# Side-chain variants of a minibinder against a bacterial pyrophosphokinase

The starting design was a helical minibinder of 63 residues, modelled against 2-amino-4-hydroxy-6-hydroxymethyldihydropteridine pyrophosphokinase from a Bacteroidales bacterium. Its second helix lay across a target helix and the neighbouring loop and strand.

Target sequence: MIFLLLGSNLGDRAANLAGARERLYERLVFEYFEYDESPKVYFSPEVKSEAVGFEGPFFLNQIVVFEELRISPLELLDVCQEIEVEMGREAHQAEYDDEDRRIYKDRIIDIDILAFDEIESDTKRLTLPHPQVWSRPFVMEIAALLPEEIFKHFQTIVNN

Starting binder sequence: SSEELLKRLKKQPPEEWSEDDKAFWKVYKNYLFLLKIIDPESAKKSFLKKLRKWEEERRKRKQ

Backbone model:
């Protein structure tokens, strides 16, 4: 079971979360599963949270849960980062450098991997479970709004 | 029409489906799921885009 945290604090936050859900489903389910396969996907409600450590716009957050993925944790990290870049580019006018390459200024969506099955990782690229699970009370508060069996499974994973 | 195809597939055993039928069903299931996670107009737009791609690919195989 794979748990992702979506967050947006710029623009139409609800539309940004919806766009991310659509892209995640496309990249993780539609591309990998056959016509006769129906892997389950679960969603928490969208929840408002305060910006941490600074004055800023509030976040709208949501946890998305995939029963099964057919990619590795590092491949998922790449997909999440690609979606973040893609959505930011579509939301903002591109800037060009001297080599006529596009430069991104801002992101409108954050996609964090909270847990990937029972995998534990502590590398520079990828820490699993994600430290936010313990450092940010709102993460567990949102997780508690998932279906009861999904939330209990999440607690088992992150609490050992 | 896509509606007539859907009616046929709902009545027909999956063992009798062509590869085009299976591909259509996958596009249809994606649409049903999108209706749960995005607004209906965006879901319809995405469905119609995939349906046009499916029709184009089917036409190429029939040539």

Binder Trp17, Lys22 and Trp25 gathered around Tyr35 in the target loop, while binder Lys26 and Lys29 hydrogen-bonded to that loop's backbone. Binder Asn30, Phe33, Leu34, Ile37 and Ile38 lined the target helix, and Lys50 reached it from the binder's third helix.

All structures and binding effects here are computed estimates that experiments would have to confirm. Each variant carried mutations in the binder and was compared with the template, the best design up to that point.

## Variant 1

With lysine 22 to tyrosine and phenylalanine 33 to valine, interaction with the target was predicted to be disfavoured. Lys22 had rested on target Tyr35, and binder Phe33 on target Tyr25, Val41 and Phe43. The variant could not be placed reliably, and either mutation may have been responsible.

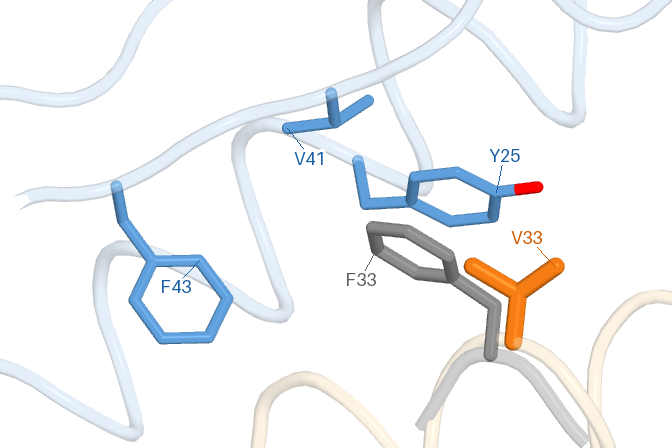
Phenylalanine 33 to valine beside target Tyr25, Val41 and Phe43, with the old side chain gray, the new one orange and the target residues blue. Throughout, dashed lines are the polar contacts of just the one model drawn; the discussion ignores those that don't recur across predictions.

## Variant 2

After asparagine 30 to isoleucine and lysine 50 to alanine, the modelled interface was much less stable. Asn30 had contacted target Tyr25 and Phe30, and Lys50 had formed a salt bridge with target Glu26. Alanine cannot form that bridge, but its effect was not separable from the isoleucine's.

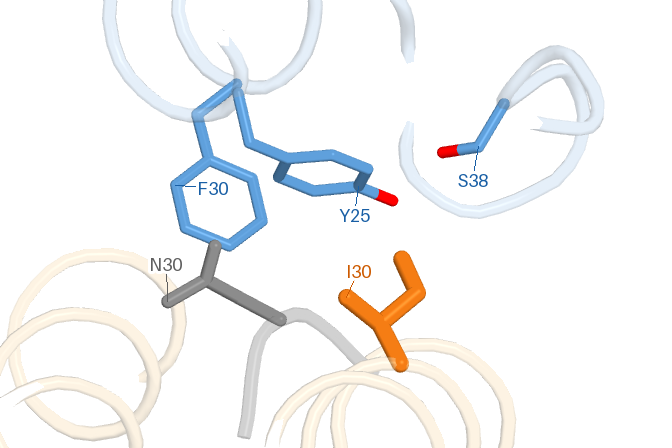
Asparagine 30 to isoleucine, with target Tyr25, Phe30 and Ser38.

## Variant 3

With lysine 22 to glutamate and lysine 26 to arginine, the computed complex seemed far more loosely bound. Both lysines had touched target Tyr35, and Lys26 had hydrogen-bonded to the backbone of target Phe30 and Phe33. Charge reversal or arginine's broader tip may have disturbed this arrangement, though no dependable geometry emerged.

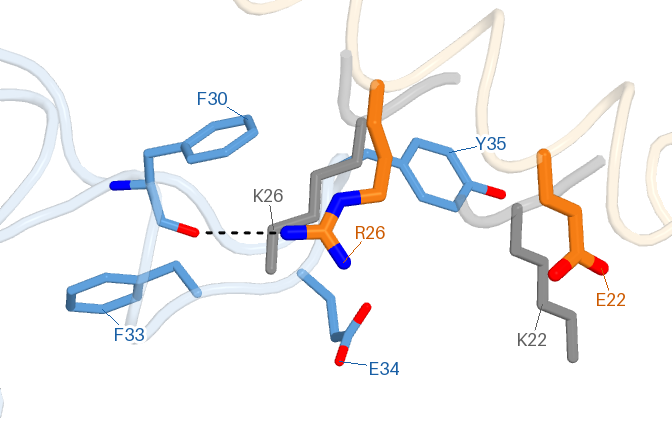
Lysine 26 to arginine and lysine 22 to glutamate, with target Phe30, Phe33, Glu34 and Tyr35.

## Variant 4

The expected effect of valine 27 to isoleucine and isoleucine 37 to tyrosine was much weaker binding. Val27 had only grazed target Phe30, whereas Ile37 had fitted against target Arg21 and Phe43. A rigid ring may have crowded that site, but the binder's placement was too uncertain to tell.

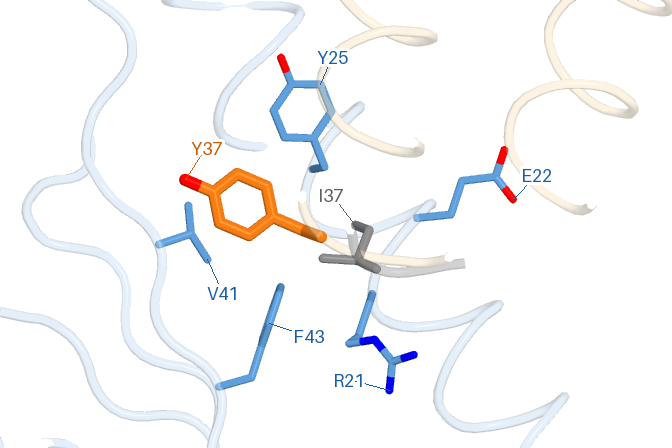
Isoleucine 37 to tyrosine near target Arg21, Tyr25 and Phe43.

## Variant 5

Leucine 34 to arginine with lysine 50 to isoleucine was predicted to be strongly unfavourable. Leu34 had lain against target Glu22, and Lys50 against target Glu26 and Phe30. Arginine could in principle pair with Glu22, but no credible complex showed it replacing the lost salt bridge.

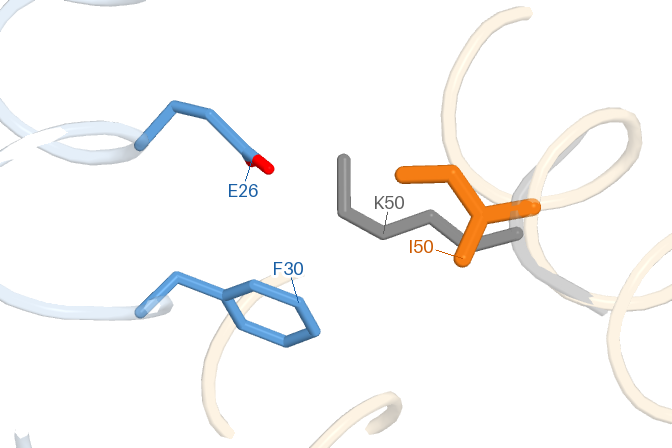
Lysine 50 to isoleucine, overlaid on the template's pose, with target Glu26 and Phe30.

## Variant 6

Under phenylalanine 33 to leucine and isoleucine 37 to valine, the modelled interaction was heavily disfavoured. The original residues had together covered target Arg21, Tyr25, Val41 and Phe43. Shortening both may have left this patch poorly filled, although the new contacts could not be established.

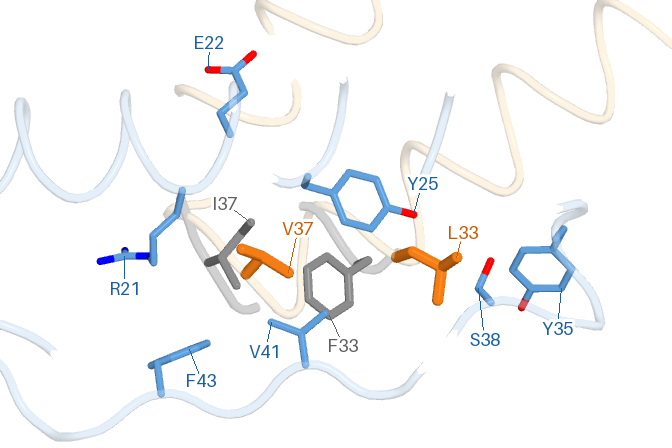
Isoleucine 37 to valine and phenylalanine 33 to leucine near target Arg21, Tyr25, Val41 and Phe43.

## Variant 7

After lysine 50 to histidine, the predicted interface was about as stable as before. His50 kept the contact with target Phe30 but lost the salt bridge to target Glu26, suggesting that the bridge was dispensable. The starting design remained the template.

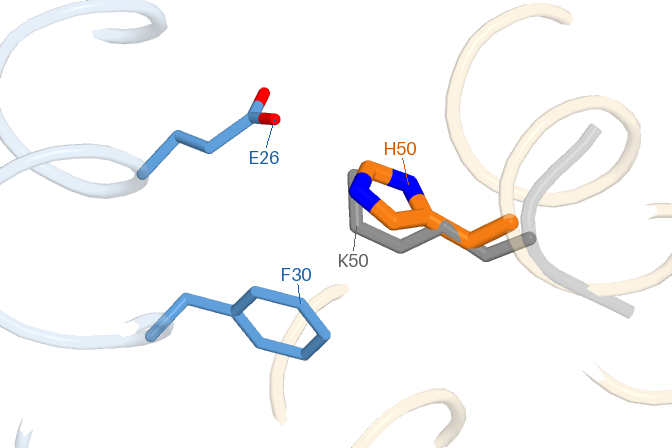
Lysine 50 to histidine beside target Glu26 and Phe30.

## Variant 8

With isoleucine 38 to arginine, the modelled complex seemed much more loosely bound and had no well-defined arrangement. Ile38, in the loop after the second helix, had nestled against target Ala18 and Glu22. A long, charged side chain probably fitted that spot poorly, despite the nearby acid.

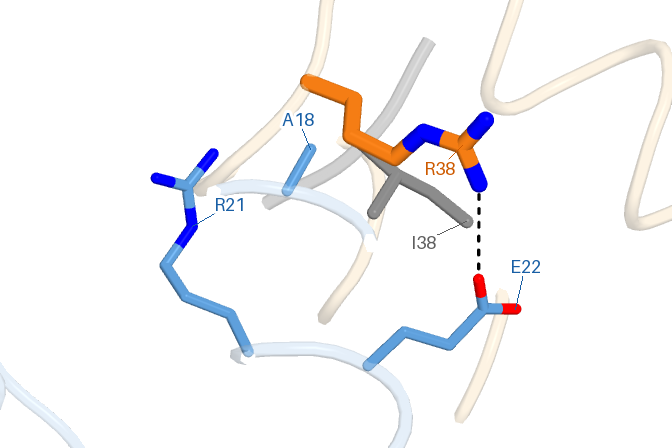
Isoleucine 38 to arginine, with target Ala18, Arg21 and Glu22.

## Variant 9

Lysine 22 to isoleucine and lysine 50 to phenylalanine were together expected to weaken binding greatly. Both replaced flexible, charged residues with hydrophobic ones, next to target Tyr35 and Phe30 respectively. Such pairings can pack well, and without a trustworthy structure the loss remained unexplained.

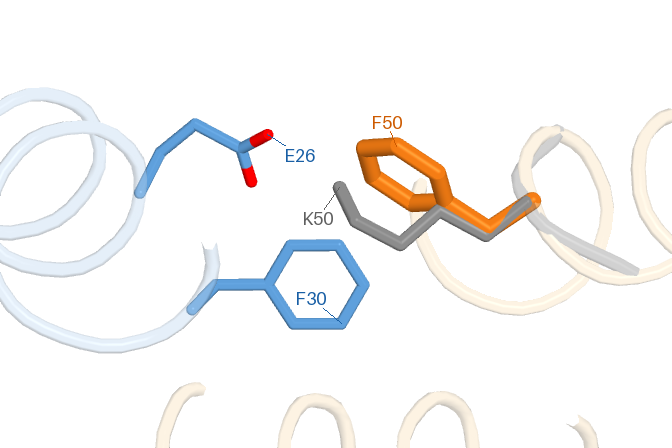
Lysine 50 to phenylalanine, superimposed on the template's pose, with target Glu26 and Phe30.

## Variant 10

Lysine 22 to tyrosine with valine 27 to tryptophan was computed to be highly unfavourable. The mutations put large rings at positions that had faced target Tyr35 and Phe30. Crowding was one possible cause, but the binder's position was unresolved.

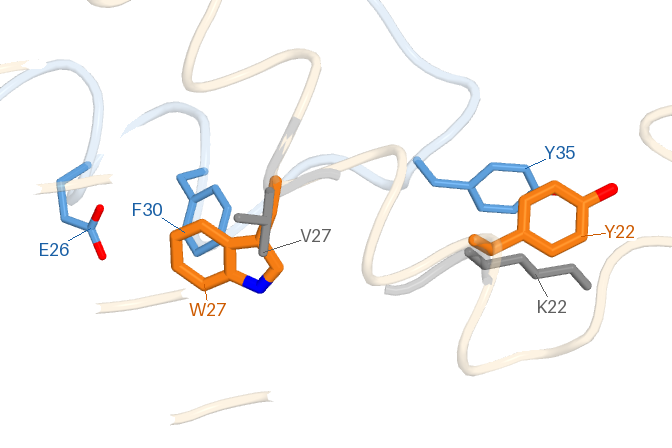
Lysine 22 to tyrosine and valine 27 to tryptophan, laid onto the template's pose, with target Glu26, Phe30 and Tyr35.

## Variant 11

Under phenylalanine 33 to glutamate and lysine 50 to histidine, interaction with the target was predicted to be favoured. Glu33 retained contact with target Tyr25 but not Val41 or Phe43, and binder Ile37 now also reached Tyr25. His50 stayed on target Phe30 and hydrogen-bonded to target Glu26 in place of the salt bridge.

Because the histidine alone had been neutral, the gain probably came from Glu33 or from the combination, although the glutamate's reduced contacts did not explain it. This variant became the template.

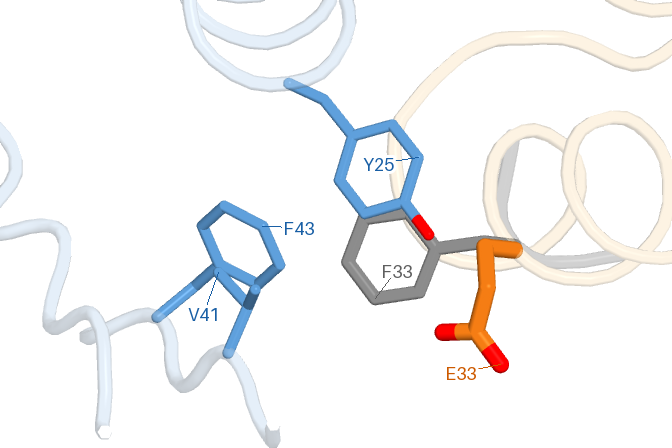
Phenylalanine 33 to glutamate beside target Tyr25, Val41 and Phe43.

## Variant 12

After serine 42 to lysine, the computed interface was far less stable. Ser42, in the third helix, had made no lasting contact with the target, and the variant could not be positioned with confidence. The contacts therefore offered no explanation.

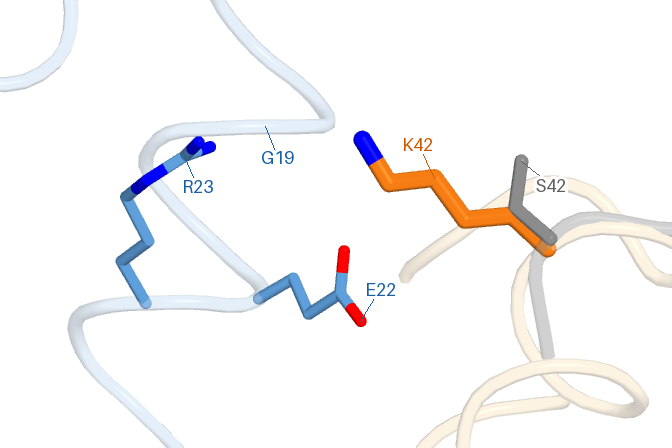
Serine 42 to lysine near target Gly19, Glu22 and Arg23.

## Variant 13

With serine 46 to phenylalanine, the modelled complex seemed more tightly bound. Ser46 had only brushed target Glu22, whereas the new ring lay against target Glu26 and Phe30, probably burying more surface under the third helix. Binder Asn30 also gained a hydrogen bond to target Tyr25, and binder Lys49 a salt bridge to target Glu26. The mutation was carried forward.

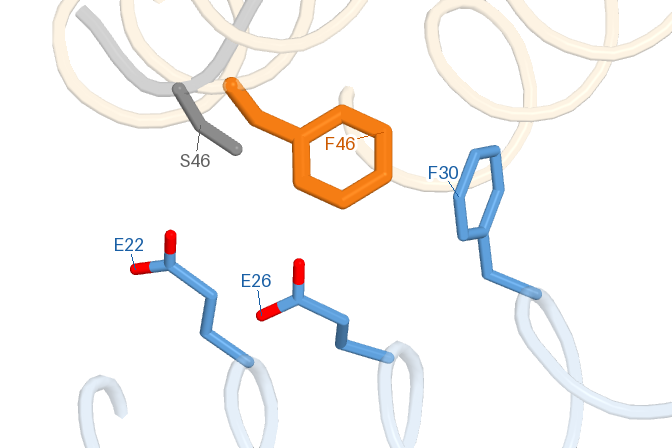
Serine 46 to phenylalanine, with target Glu22, Glu26 and Phe30.

## Variant 14

The predicted effect of isoleucine 37 to tyrosine and serine 42 to lysine was much weaker binding. In the template, Ile37 contacted target Arg21, Tyr25 and Val41, while Ser42 skimmed target Glu22. No reliable complex resulted. Lys42 had already been harmful alone, so the loss could not be assigned to the tyrosine.

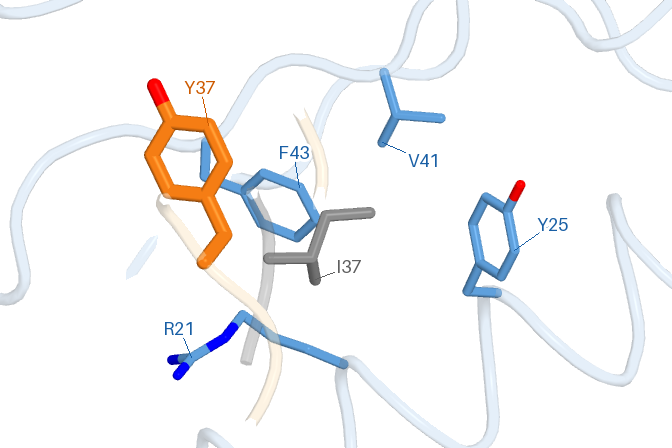
Isoleucine 37 to tyrosine among target Arg21, Tyr25, Val41 and Phe43.

## Variant 15

Lysine 29 to phenylalanine with isoleucine 37 to methionine was computed to be favourable. Phe29 gave up the lysine's hydrogen bonds to the target loop backbone and packed against target Tyr35 and Ser38, while binder Lys26 lost contact with Tyr35. Met37 kept the backbone hydrogen bond to target Arg21 and the packing against Arg21 and Tyr25, but exchanged target Val41 for Phe43.

Better nonpolar packing may have outweighed the lost hydrogen bonds, though neither mutation was tested alone. Both entered the template.

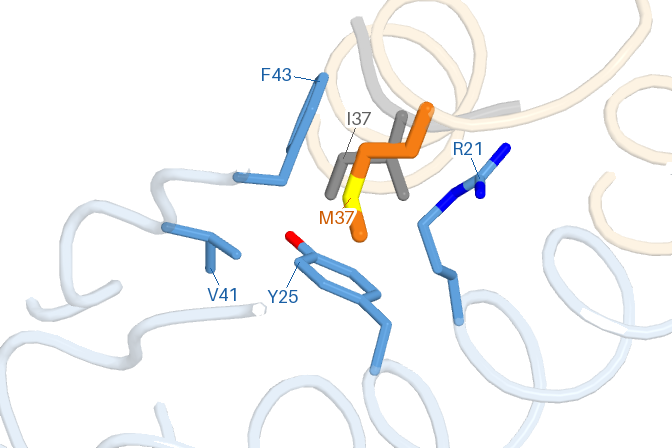
Isoleucine 37 to methionine among target Arg21, Tyr25, Val41 and Phe43.

## Variant 16

Under proline 14 to methionine, the modelled interaction was disfavoured. Met14 packed against target Tyr35, which the proline had scarcely reached. The added contact did not account for the outcome; the proline may have helped by stiffening its binder loop.

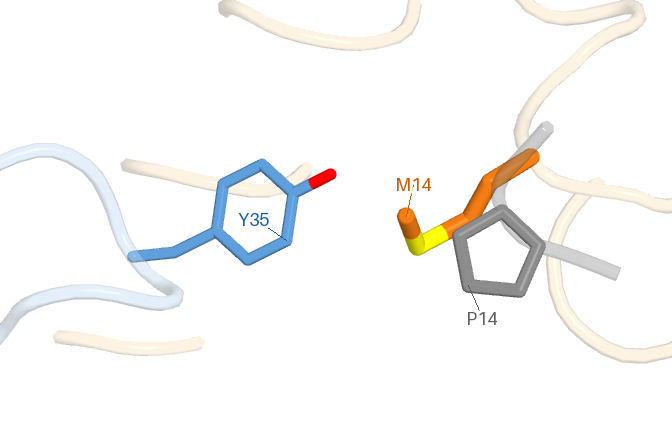
Proline 14 to methionine beside target Tyr35.

## Variant 17

After lysine 26 to glutamate and isoleucine 38 to glutamate, the predicted interface was much less stable, and its geometry was uncertain. A glutamate side chain cannot donate the hydrogen bonds that Lys26 made to the target backbone, and Glu38 may have been repelled by target Glu22. Either could have contributed.

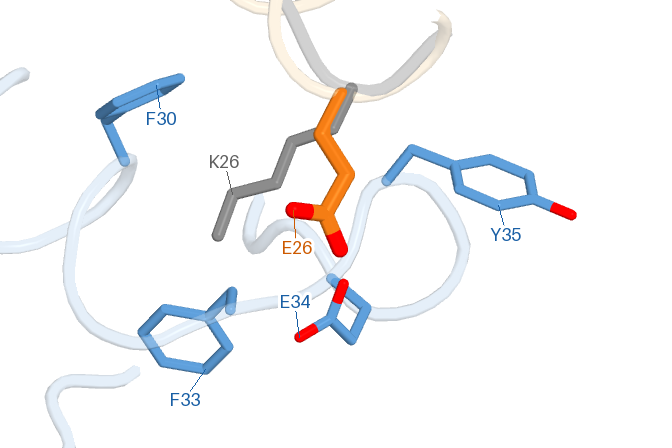
Lysine 26 to glutamate, overlaid on the template's pose, with target Phe30, Phe33, Glu34 and Tyr35.

## Variant 18

With isoleucine 38 to leucine, the computed complex seemed far more loosely bound. Leucine touched target Ala18 and Glu22 just as isoleucine had, so no missing contact explained the loss. The site may depend on isoleucine's shape, which branches closer to the backbone.

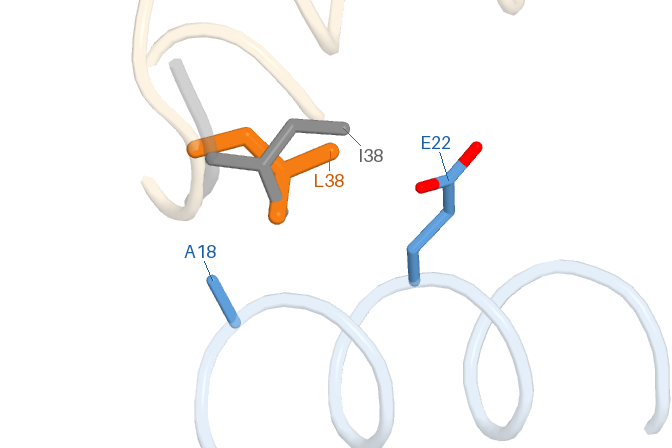
Isoleucine 38 to leucine, with target Ala18 and Glu22.

## Variant 19

Asparagine 30 to valine was expected to weaken binding sharply. Val30 still contacted target Tyr25 and Phe30 but could not hydrogen-bond to the tyrosine, and binder Phe46 traded target Phe30 for Glu22. The polar amide thus appeared to help hold the binder in position.

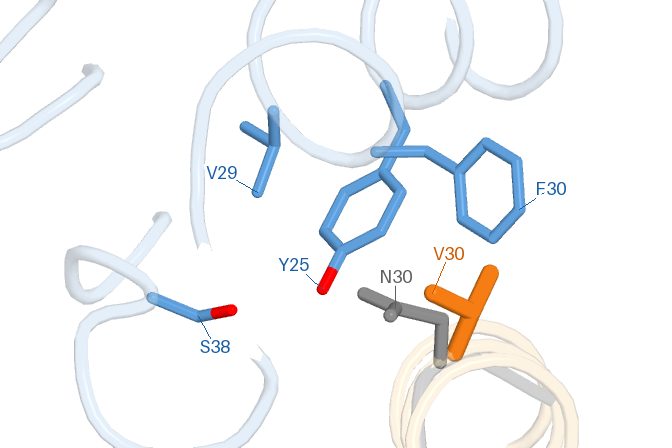
Asparagine 30 to valine near target Tyr25, Val29, Phe30 and Ser38.

## The best design and the target's preferences

Variant 15 was the best overall, with a confidently modelled interface and far better predicted binding than the starting design. It differed from the start by Phe29, Glu33, Met37, Phe46 and His50.

Final binder sequence: SSEELLKRLKKQPPEEWSEDDKAFWKVYFNYLELLKMIDPESAKKFFLKHLRKWEEERRKRKQ

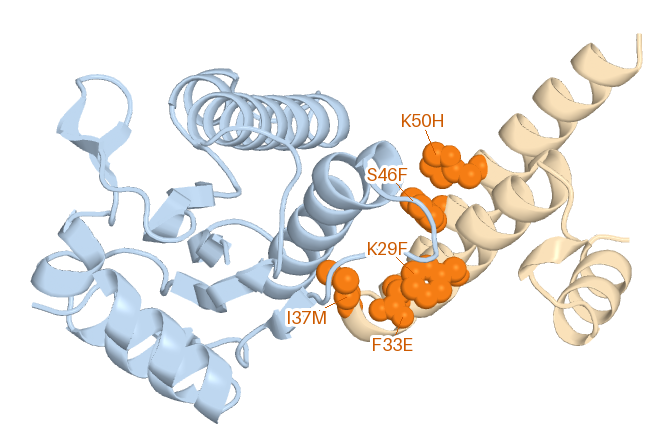
The final complex, with the target pale blue, the binder pale orange and the side chains that differ from the start as orange spheres.

At the target loop, the predictions favoured a binder with aromatic residues at 17, 25 and 29 around target Tyr35, and a lysine at 26 to bond with the backbone. Along the target helix, they favoured a hydrogen-bonding asparagine at 30 facing target Tyr25, isoleucine at 38 against target Ala18 and Glu22, and phenylalanine at 46 over target Glu26 and Phe30. Binder Lys49 and His50 supplied polar partners for Glu26. Binder Phe29, the acidic Glu33, the flexible Met37 and His50 were favoured only within paired mutations.

The predictions argued against valine at binder position 30, leucine or arginine at 38, lysine at 42 and, less strongly, methionine at 14. Replacements of Lys22 or Lys26, and tyrosine at 37, also fared poorly, though always alongside another mutation. Overall, the models favoured closely fitted packing with a few well-placed hydrogen bonds over simply adding hydrophobic bulk or positive charge.